# Designing a minibinder against a Propionibacteriales methyltransferase

The target is a SAM-dependent methyltransferase from Propionibacteriales, possibly just one domain of the protein. Its site is a hydrophobic patch of strands and loops, bordered by arginines.

Target sequence: MTQGLGDPPLPVWRPSEAAPPPSPRSSAPFRDVFSAALCGVPTTVVGLAEAPRPLRTDDWTRTADAVDHAMVAACTGPTVDLGCGPGRLTEALTAQGRTALGVDVVAESVQRTRARGCSAVRRDLFASLPGEGRWDAALLADGNVGIGGDPVRLLARAARLVRPDGRVVVEVAPPGVVSRSGWARLTGGGLTSSAFRWAVVGVDDARAAAEAAGLQLLEQVHHAGDRWSVVLARH

Starting binder, 75 residues: DIAFEIRLYSKALSQAQSARLSASGSDRERFDELISKAKDVIQRLKDQLGKPESEEDDKLIFESEQVIFDIKQLI

This is the structural model for those sequences.
Amino acid sequence: MTQGLGDPPLPVWRPSEAAPPPSPRSSAPFRDVFSAALCGVPTTVVGLAEAPRPLRTDDWTRTADAVDHAMVAACTGPTVDLGCGPGRLTEALTAQGRTALGVDVVAESVQRTRARGCSAVRRDLFASLPGEGRWDAALLADGNVGIGGDPVRLLARAARLVRPDGRVVVEVAPPGVVSRSGWARLTGGGLTSSAFRWAVVGVDDARAAAEAAGLQLLEQVHHAGDRWSVVLARH
Amino acid sequence: DIAFEIRLYSKALSQAQSARLSASGSDRERFDELISKAKDVIQRLKDQLGKPESEEDDKLIFESEQVIFDIKQLI
Repeated sequence: MTQGLGDPPLPVWRPSEAAPPPSPRSSAPFRDVFSAALCGVPTTVVGLAEAPRPLRTDDWTRTADAVDHAMVAACTGPTVDLGCGPGRLTEALTAQGRTALGVDVVAESVQRTRARGCSAVRRDLFASLPGEGRWDAALLADGNVGIGGDPVRLLARAARLVRPDGRVVVEVAPPGVVSRSGWARLTGGGLTSSAFRWAVVGVDDARAAAEAAGLQLLEQVHHAGDRWSVVLARH
Repeated sequence: DIAFEIRLYSKALSQAQSARLSASGSDRERFDELISKAKDVIQRLKDQLGKPESEEDDKLIFESEQVIFDIKQLI
């Protein structure tokens, strides 16, 4: 697990402080199971969420849809795509002639992003990144605000990546979804990944999470397909 | 990979060279600085071409993407 262990969580909602669950005998590193998923191995996310659910790799390998384009339009300039996966949003940004950079810890993700003709680096988004403090926007789509299990910490990190007038665009869960954090695993191909910290942030909690990270909620958007995003301003 | 980064970087360098022709004053000096740095990075990328992959590739790609970013902001 290359995601950072979290700093203190939100006052009303906290990352799990429990030790990671015991590893099953068939455990493998997160990145290996995730890479297999990108190569077509059916894979399920278990833990944090109420019911196991499929990892939606087909949603990531397709071209951007109208909702994706709406989030891209909200970025308004040079954008860093945090947790870019196989690069559909990095590609949408690049196709508009914008400076865009995908960031992911999974080598397969970065390779696929580059295969779309886009810039990408294999790095932990909490480590130093090109252009720090100078991006117009940071994008956290596909629930990526949950990376590391500490959304306030991640939002604060995203805020440091953008310039003082910059913004953070975040896809969040629909109204009524309880914000939470904890341990999750991927299962697929007879393997189970090592545990990783993850979080879900519902739109009802987005303002509080943003304010705790030093960001202001500017806009909350209900998209087709019950997808939701928020636009956060630095300061 | 290195080969992809060389192609991406060469495009950015060409754009910087073209934009420099229209620039004056401090912008021209900034383009000269970035073009010089870009040529150095491209050569170091080419020196890695055909060699086994190493951790130095990631560091060099990071440096390349930083220079690409700087060029694109000046254009």

All structures and binding outcomes here come from a model, and none has been measured.

The binder's third helix makes most of the contacts, with help from its first. Each round mutates the parent sequence, meaning the best design so far. Mutated residues always belong to the binder, and the residues they touch belong to the target.

## Helix 3 and the patch around target P130

Round 1 tries I61->E, F62->M and K72->R. I61 rests on target R114, F62 on R123, S128, L129 and P130, and K72 on T99. The variant is predicted to bind worse and is dropped. E61 adds a salt bridge to R114 and R72 keeps T99, but M62 loses S128, so methionine may cover this loop less well than a ring.

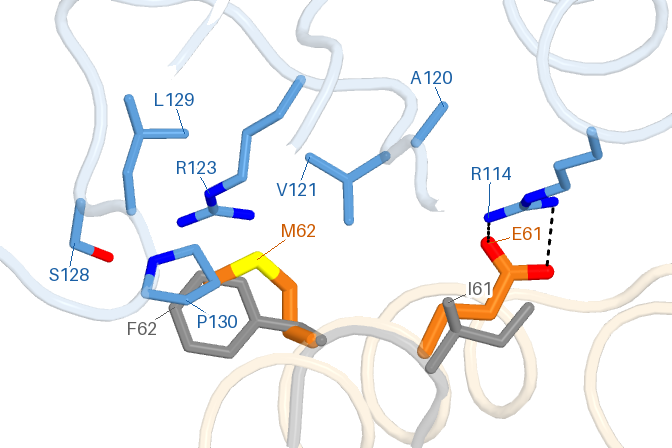
F62->M and I61->E, with old side chains gray, new ones orange and target residues, including R114, R123 and P130, blue. Only one of the repeated predictions is pictured each time, with dashes for its possible hydrogen bonds; the discussion ignores those that don't recur across predictions.

Round 2 combines D58->E, F62->W and E65->D. D58 pairs with target R122, F62 covers the P130 loop, and E65 touches L101, V121 and P130 while hydrogen bonding to S119. By the model, this design is far less likely to bind. It cannot be placed reliably, so there are no contacts to explain why.

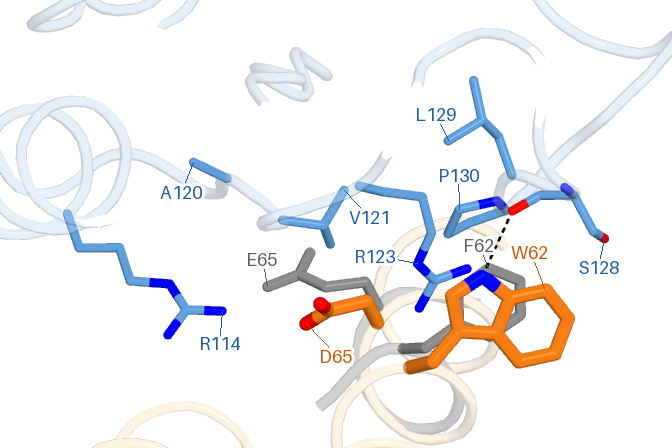
F62->W and E65->D near target V121, R123 and P130.

Round 3 makes E65->F and Q73->D. E65 lies against target L101, V121 and P130, and Q73 against P78. The pair is predicted to be helpful, and the variant becomes the parent sequence.

The binder shifts, with F65 contacting target T99, A100, L101, S119, P130 and W135, and D73 forming a salt bridge to R134. Binder E5 now hydrogen bonds to target S119. A phenyl ring plausibly suits this greasy patch better than a carboxylate, though either mutation could contribute.

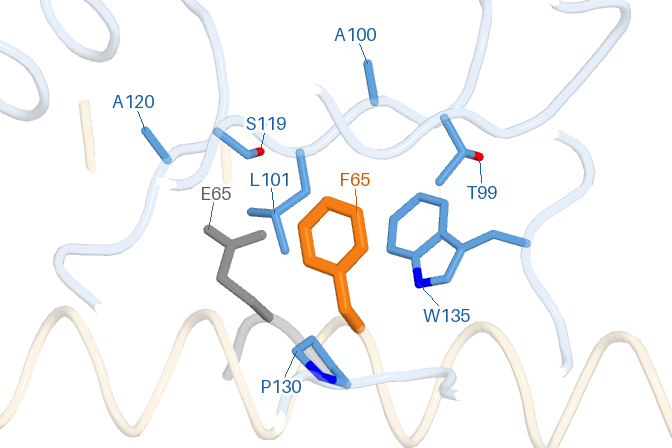
E65->F among target T99, L101, P130 and W135.

Round 4 tests F62->E, F65->E and D73->M, changing the residues on the target's P130 loop, L101 patch and R134, respectively. The result is inferior by the score. E62 pairs with R123 but loses S128 and L129, E65 no longer reaches W135, and M73 moves to P78. Lost aromatic packing is a likely cost.

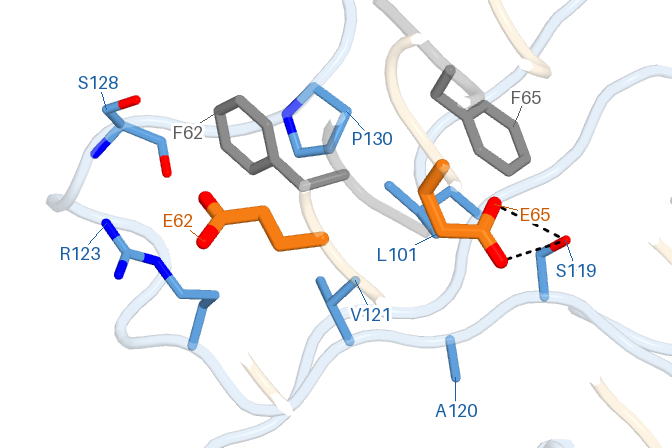
F65->E and F62->E beside target L101, S119, R123 and P130.

In round 5, K37->A accompanies F62->E. K37, on helix 2, has no stable target contact, while F62 spans R123 and S128 through P130. The combination is predicted to be harmful. A37 also makes no stable contact, and E62 keeps P130 and bridges to R123, apparently too little to replace the ring.

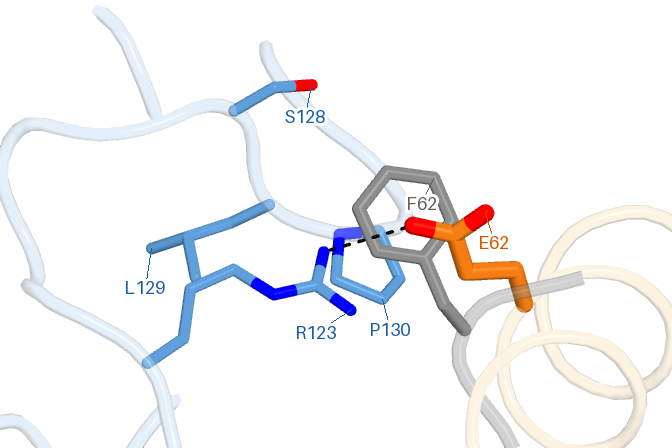
F62->E with target R123, S128, L129 and P130.

Round 6 pairs Q48->R, at another helix 2 position outside the interface, with F62->E on the same target loop. This design is predicted to bind worse. R48 finds no steady partner, and E62 again gives up S128 and L129 while pairing with R123. The shared result with round 5 points toward F62->E as the cause.

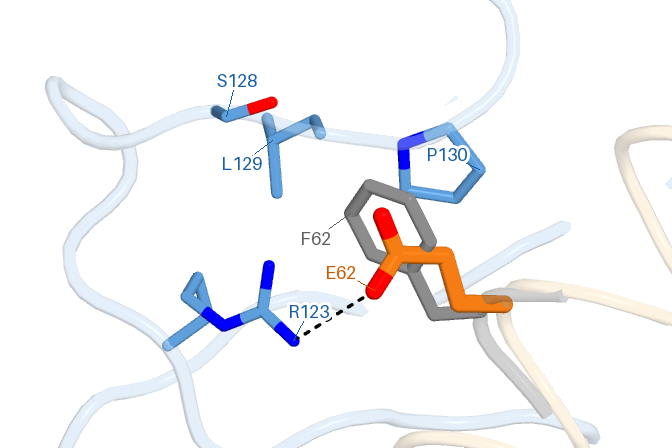
F62->E facing target R123 and the S128 to P130 stretch.

## Helices 1 and 3 around target S119

Round 7 introduces F4->S, E5->S and D73->Y. F4 touches target T94, G117 and C118, E5 hydrogen bonds to S119, and D73 pairs with R134. The model makes this variant less likely to bind. The serines only graze G117 and S119, and Y73 meets R134 without a salt bridge. Any of these losses could matter.

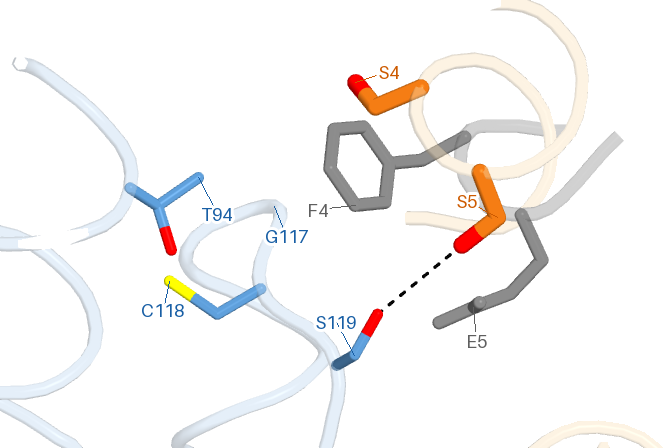
F4->S and E5->S near target T94, G117, C118 and S119.

Round 8 brings E5->N, E53->D and F65->R. E5 contacts target S119, E53 pairs with R114, and F65 occupies the L101 patch. Predicted binding is far worse, and no dependable pose emerges. A charge on the hydrophobic patch of an arginine-rich site is a possible cause.

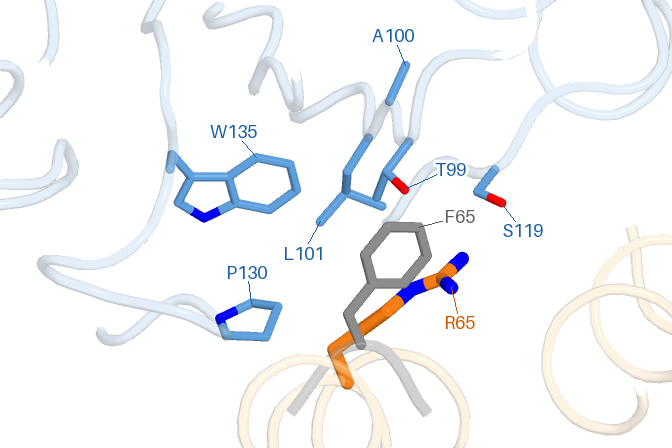
F65->R, laid onto the earlier design's pose, with target L101, P130 and W135.

Round 9 joins E55->D to F62->E. E55 only brushes target R122, whereas F62 lies along the P130 loop. The variant is far inferior by the score. D55 has no steady contact, E62 pairs with R123, and binder Q66 loses its hydrogen bond to the backbone of target G131. That bond also goes in round 5, so the contacts do not clearly explain the larger drop.

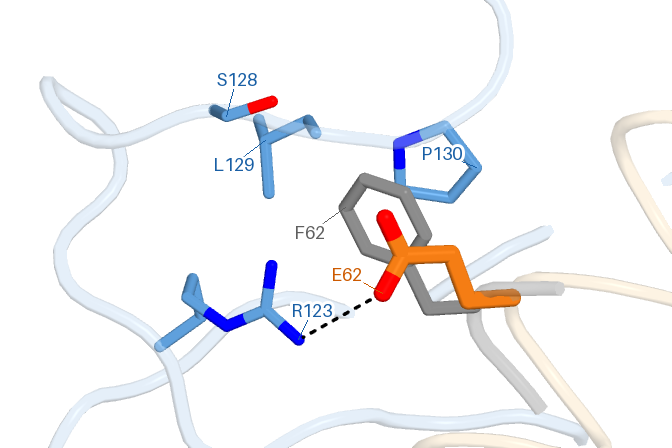
F62->E alongside target R123, S128, L129 and P130.

Round 10 makes F62->E and D73->M, at the contacts with the target's P130 loop and R134. Together they are predicted to be very harmful. E62 behaves as before, and M73 hardly reaches R134, so losing both ring and salt bridge may be responsible. Yet round 4 includes both mutations and falls less, a warning that effects need not add up.

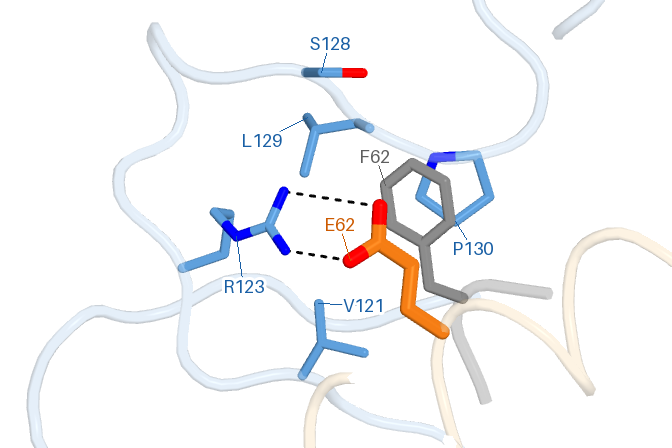
F62->E with target V121, R123 and P130.

Round 11 tries I61->L and F65->M. I61 touches target R114 and V121, and F65 covers the L101 patch. Binding is less likely, by the model. L61 moves to P130, while M65 keeps much of the patch but loses A100 and S119. Binder K72 gains a salt bridge to target D136 but also approaches the positive R163. Shape, beyond hydrophobicity, seems to matter.

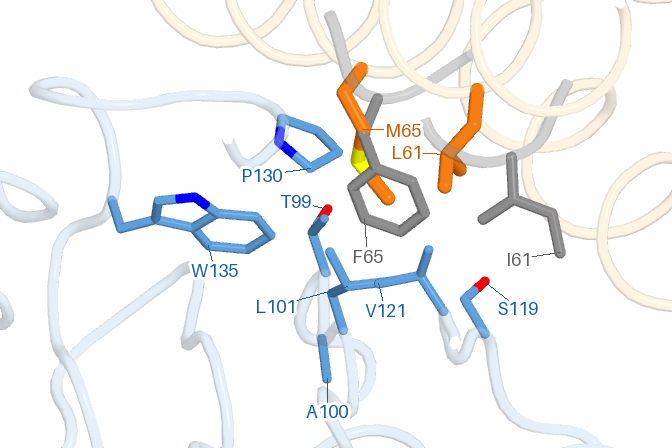
F65->M and I61->L among target L101, V121, P130 and W135.

## The edges at target R134, P78 and R114

Round 12 combines F65->L, on the target's L101 patch, with D73->V, at the salt bridge to R134. The design is predicted to bind far worse. With no trustworthy pose, the effects of losing the ring and losing the charge cannot be traced.

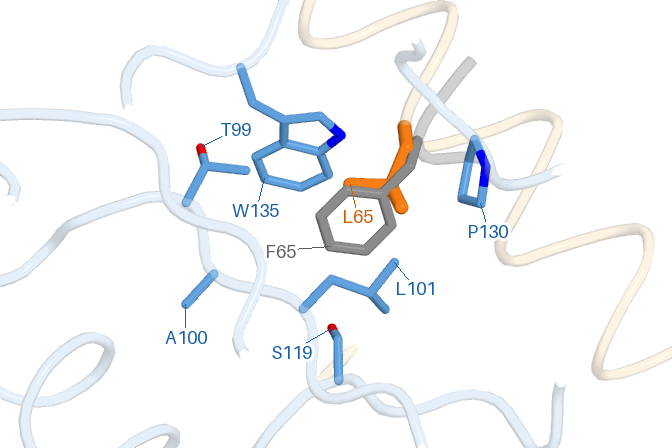
F65->L near target T99, L101, P130 and W135.

Round 13 tests Y9->L, D32->S and D73->M. Y9 and D32 have no steady target contacts, and D73 pairs with R134. This variant is far superior by the score and becomes the parent sequence.

M73 now lies against target P78 and T99, a reasonable setting for a flexible nonpolar side chain. Binder D1 and E5 form salt bridges to target R114, with E5 leaving S119. L9 and S32 still lack steady contacts. Because D73->M also appears in losing rounds, and the other mutations may act indirectly, credit belongs to the set.

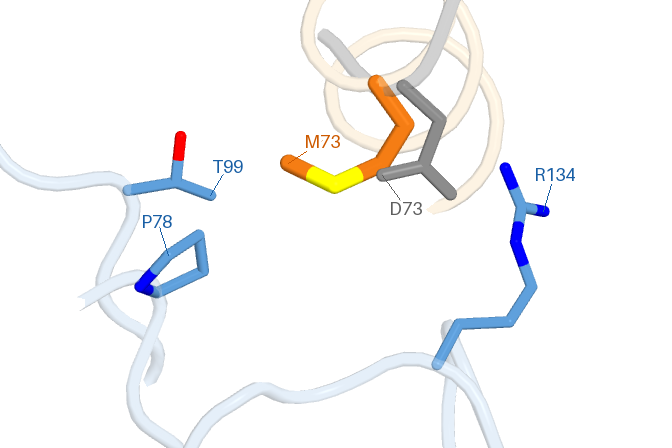
D73->M with target P78, T99 and R134, the old binder laid onto the new pose.

## The aromatic contacts across the site

Round 14 makes F4->N, E53->P and F62->Q. F4 rests on target R114, G117 and C118, E53 grazes Q111, and F62 covers the P130 loop. The set is predicted to be harmful. N4 only skims its partners, P53 has none, and Q62 touches V121 instead of the loop. Binder E5 also loses its bridge to target R114. The amides probably cannot reproduce the rings' packing.

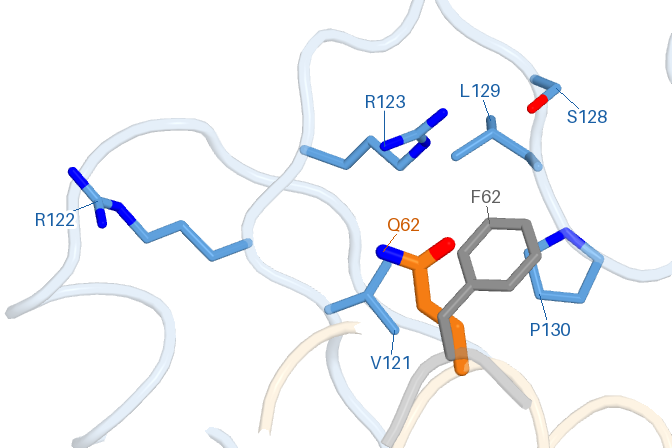
F62->Q beside target V121, R123 and P130.

Round 15 pairs F62->I with F65->R. F62 sits on the target's P130 loop, and F65 on L101, S119, P130 and W135. By the model, binding is far less likely. I62 loses S128 and L129. R65 hydrogen bonds to S119 and the A120 backbone, but leaves W135 and comes close to R114. Repulsion and lost packing may outweigh the new bonds.

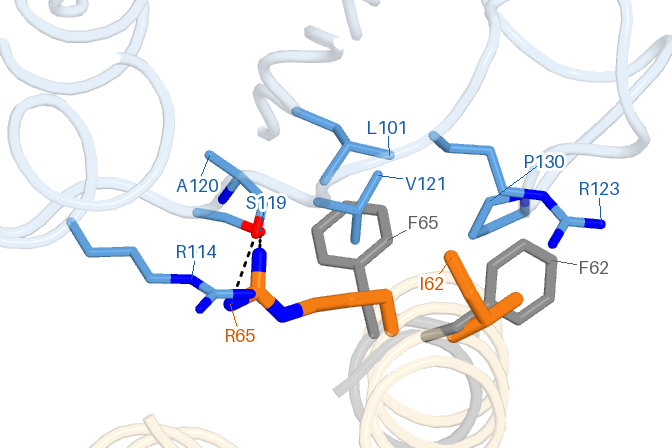
F65->R and F62->I with target R114, S119, A120, R123 and P130.

Round 16 introduces I61->E and F65->W, where I61 leans on target R114 and F65 on the L101 patch. The outcome is far inferior by the score. E61 bridges to R114, but binder D1 loses packing and a backbone hydrogen bond there. W65 hydrogen bonds to S119 and misses W135, suggesting that the larger ring fits differently.

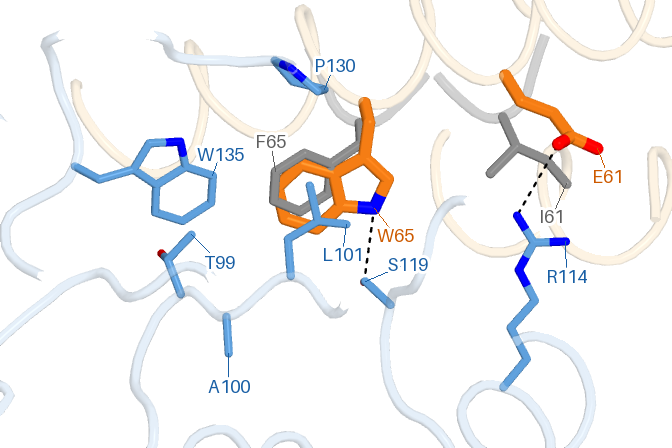
F65->W and I61->E near target L101, R114, S119 and W135.

Round 17 tries F4->I, D58->E and F69->Y. F4 touches target R114, G117 and C118, D58 pairs with R122, and F69 contacts T99, G131, R134 and W135. The variant is predicted to bind far worse. E58 and Y69 keep the same partners, but I4 retains only R114, and binder Q66 loses its bond to target G131. These losses may contribute, though no mutation is isolated.

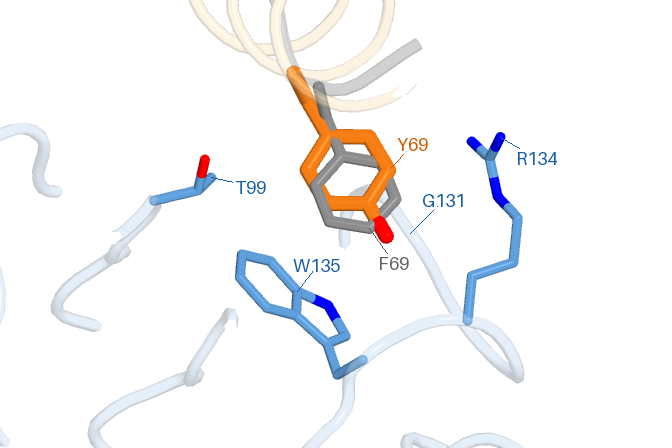
F69->Y among target T99, G131, R134 and W135.

## The whole interface

The best design comes from round 13 and is predicted to bind far better than the start. It carries Y9->L, D32->S, E65->F and Q73->M, the last by way of aspartate.

Final sequence: DIAFEIRLLSKALSQAQSARLSASGSDRERFSELISKAKDVIQRLKDQLGKPESEEDDKLIFESFQVIFDIKMLI

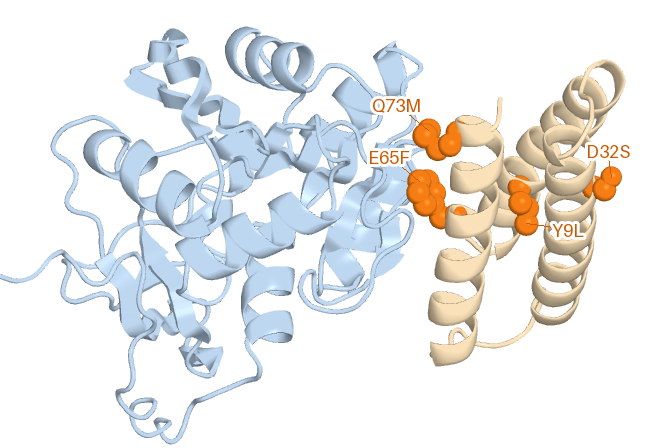
The final complex, with the target pale blue, the binder pale orange and side chains that differ from the start as orange spheres.

The predictions favor a phenylalanine-rich binder face: F62 on the target's S128 to P130 loop, F65 on L101 and W135, F69 beside R134 and W135, and F4 on G117 and C118. Around it, they favor acidic residues facing target arginines, with D1 and E5 at R114, D58 at R122 and D70 at R134. The best design also has nonpolar I61 against target R114, M73 against P78 and T99, and Q66 bonded to the G131 backbone.

Since mutations always come in groups, advice on single positions is an inference. The predictions disfavor trading packing for a salt bridge at binder position 61 or 62, placing a charge at 65, and shrinking F4. Even variants with other hydrophobic residues at 62 or 65 fare worse, so phenylalanine is the favored choice at both.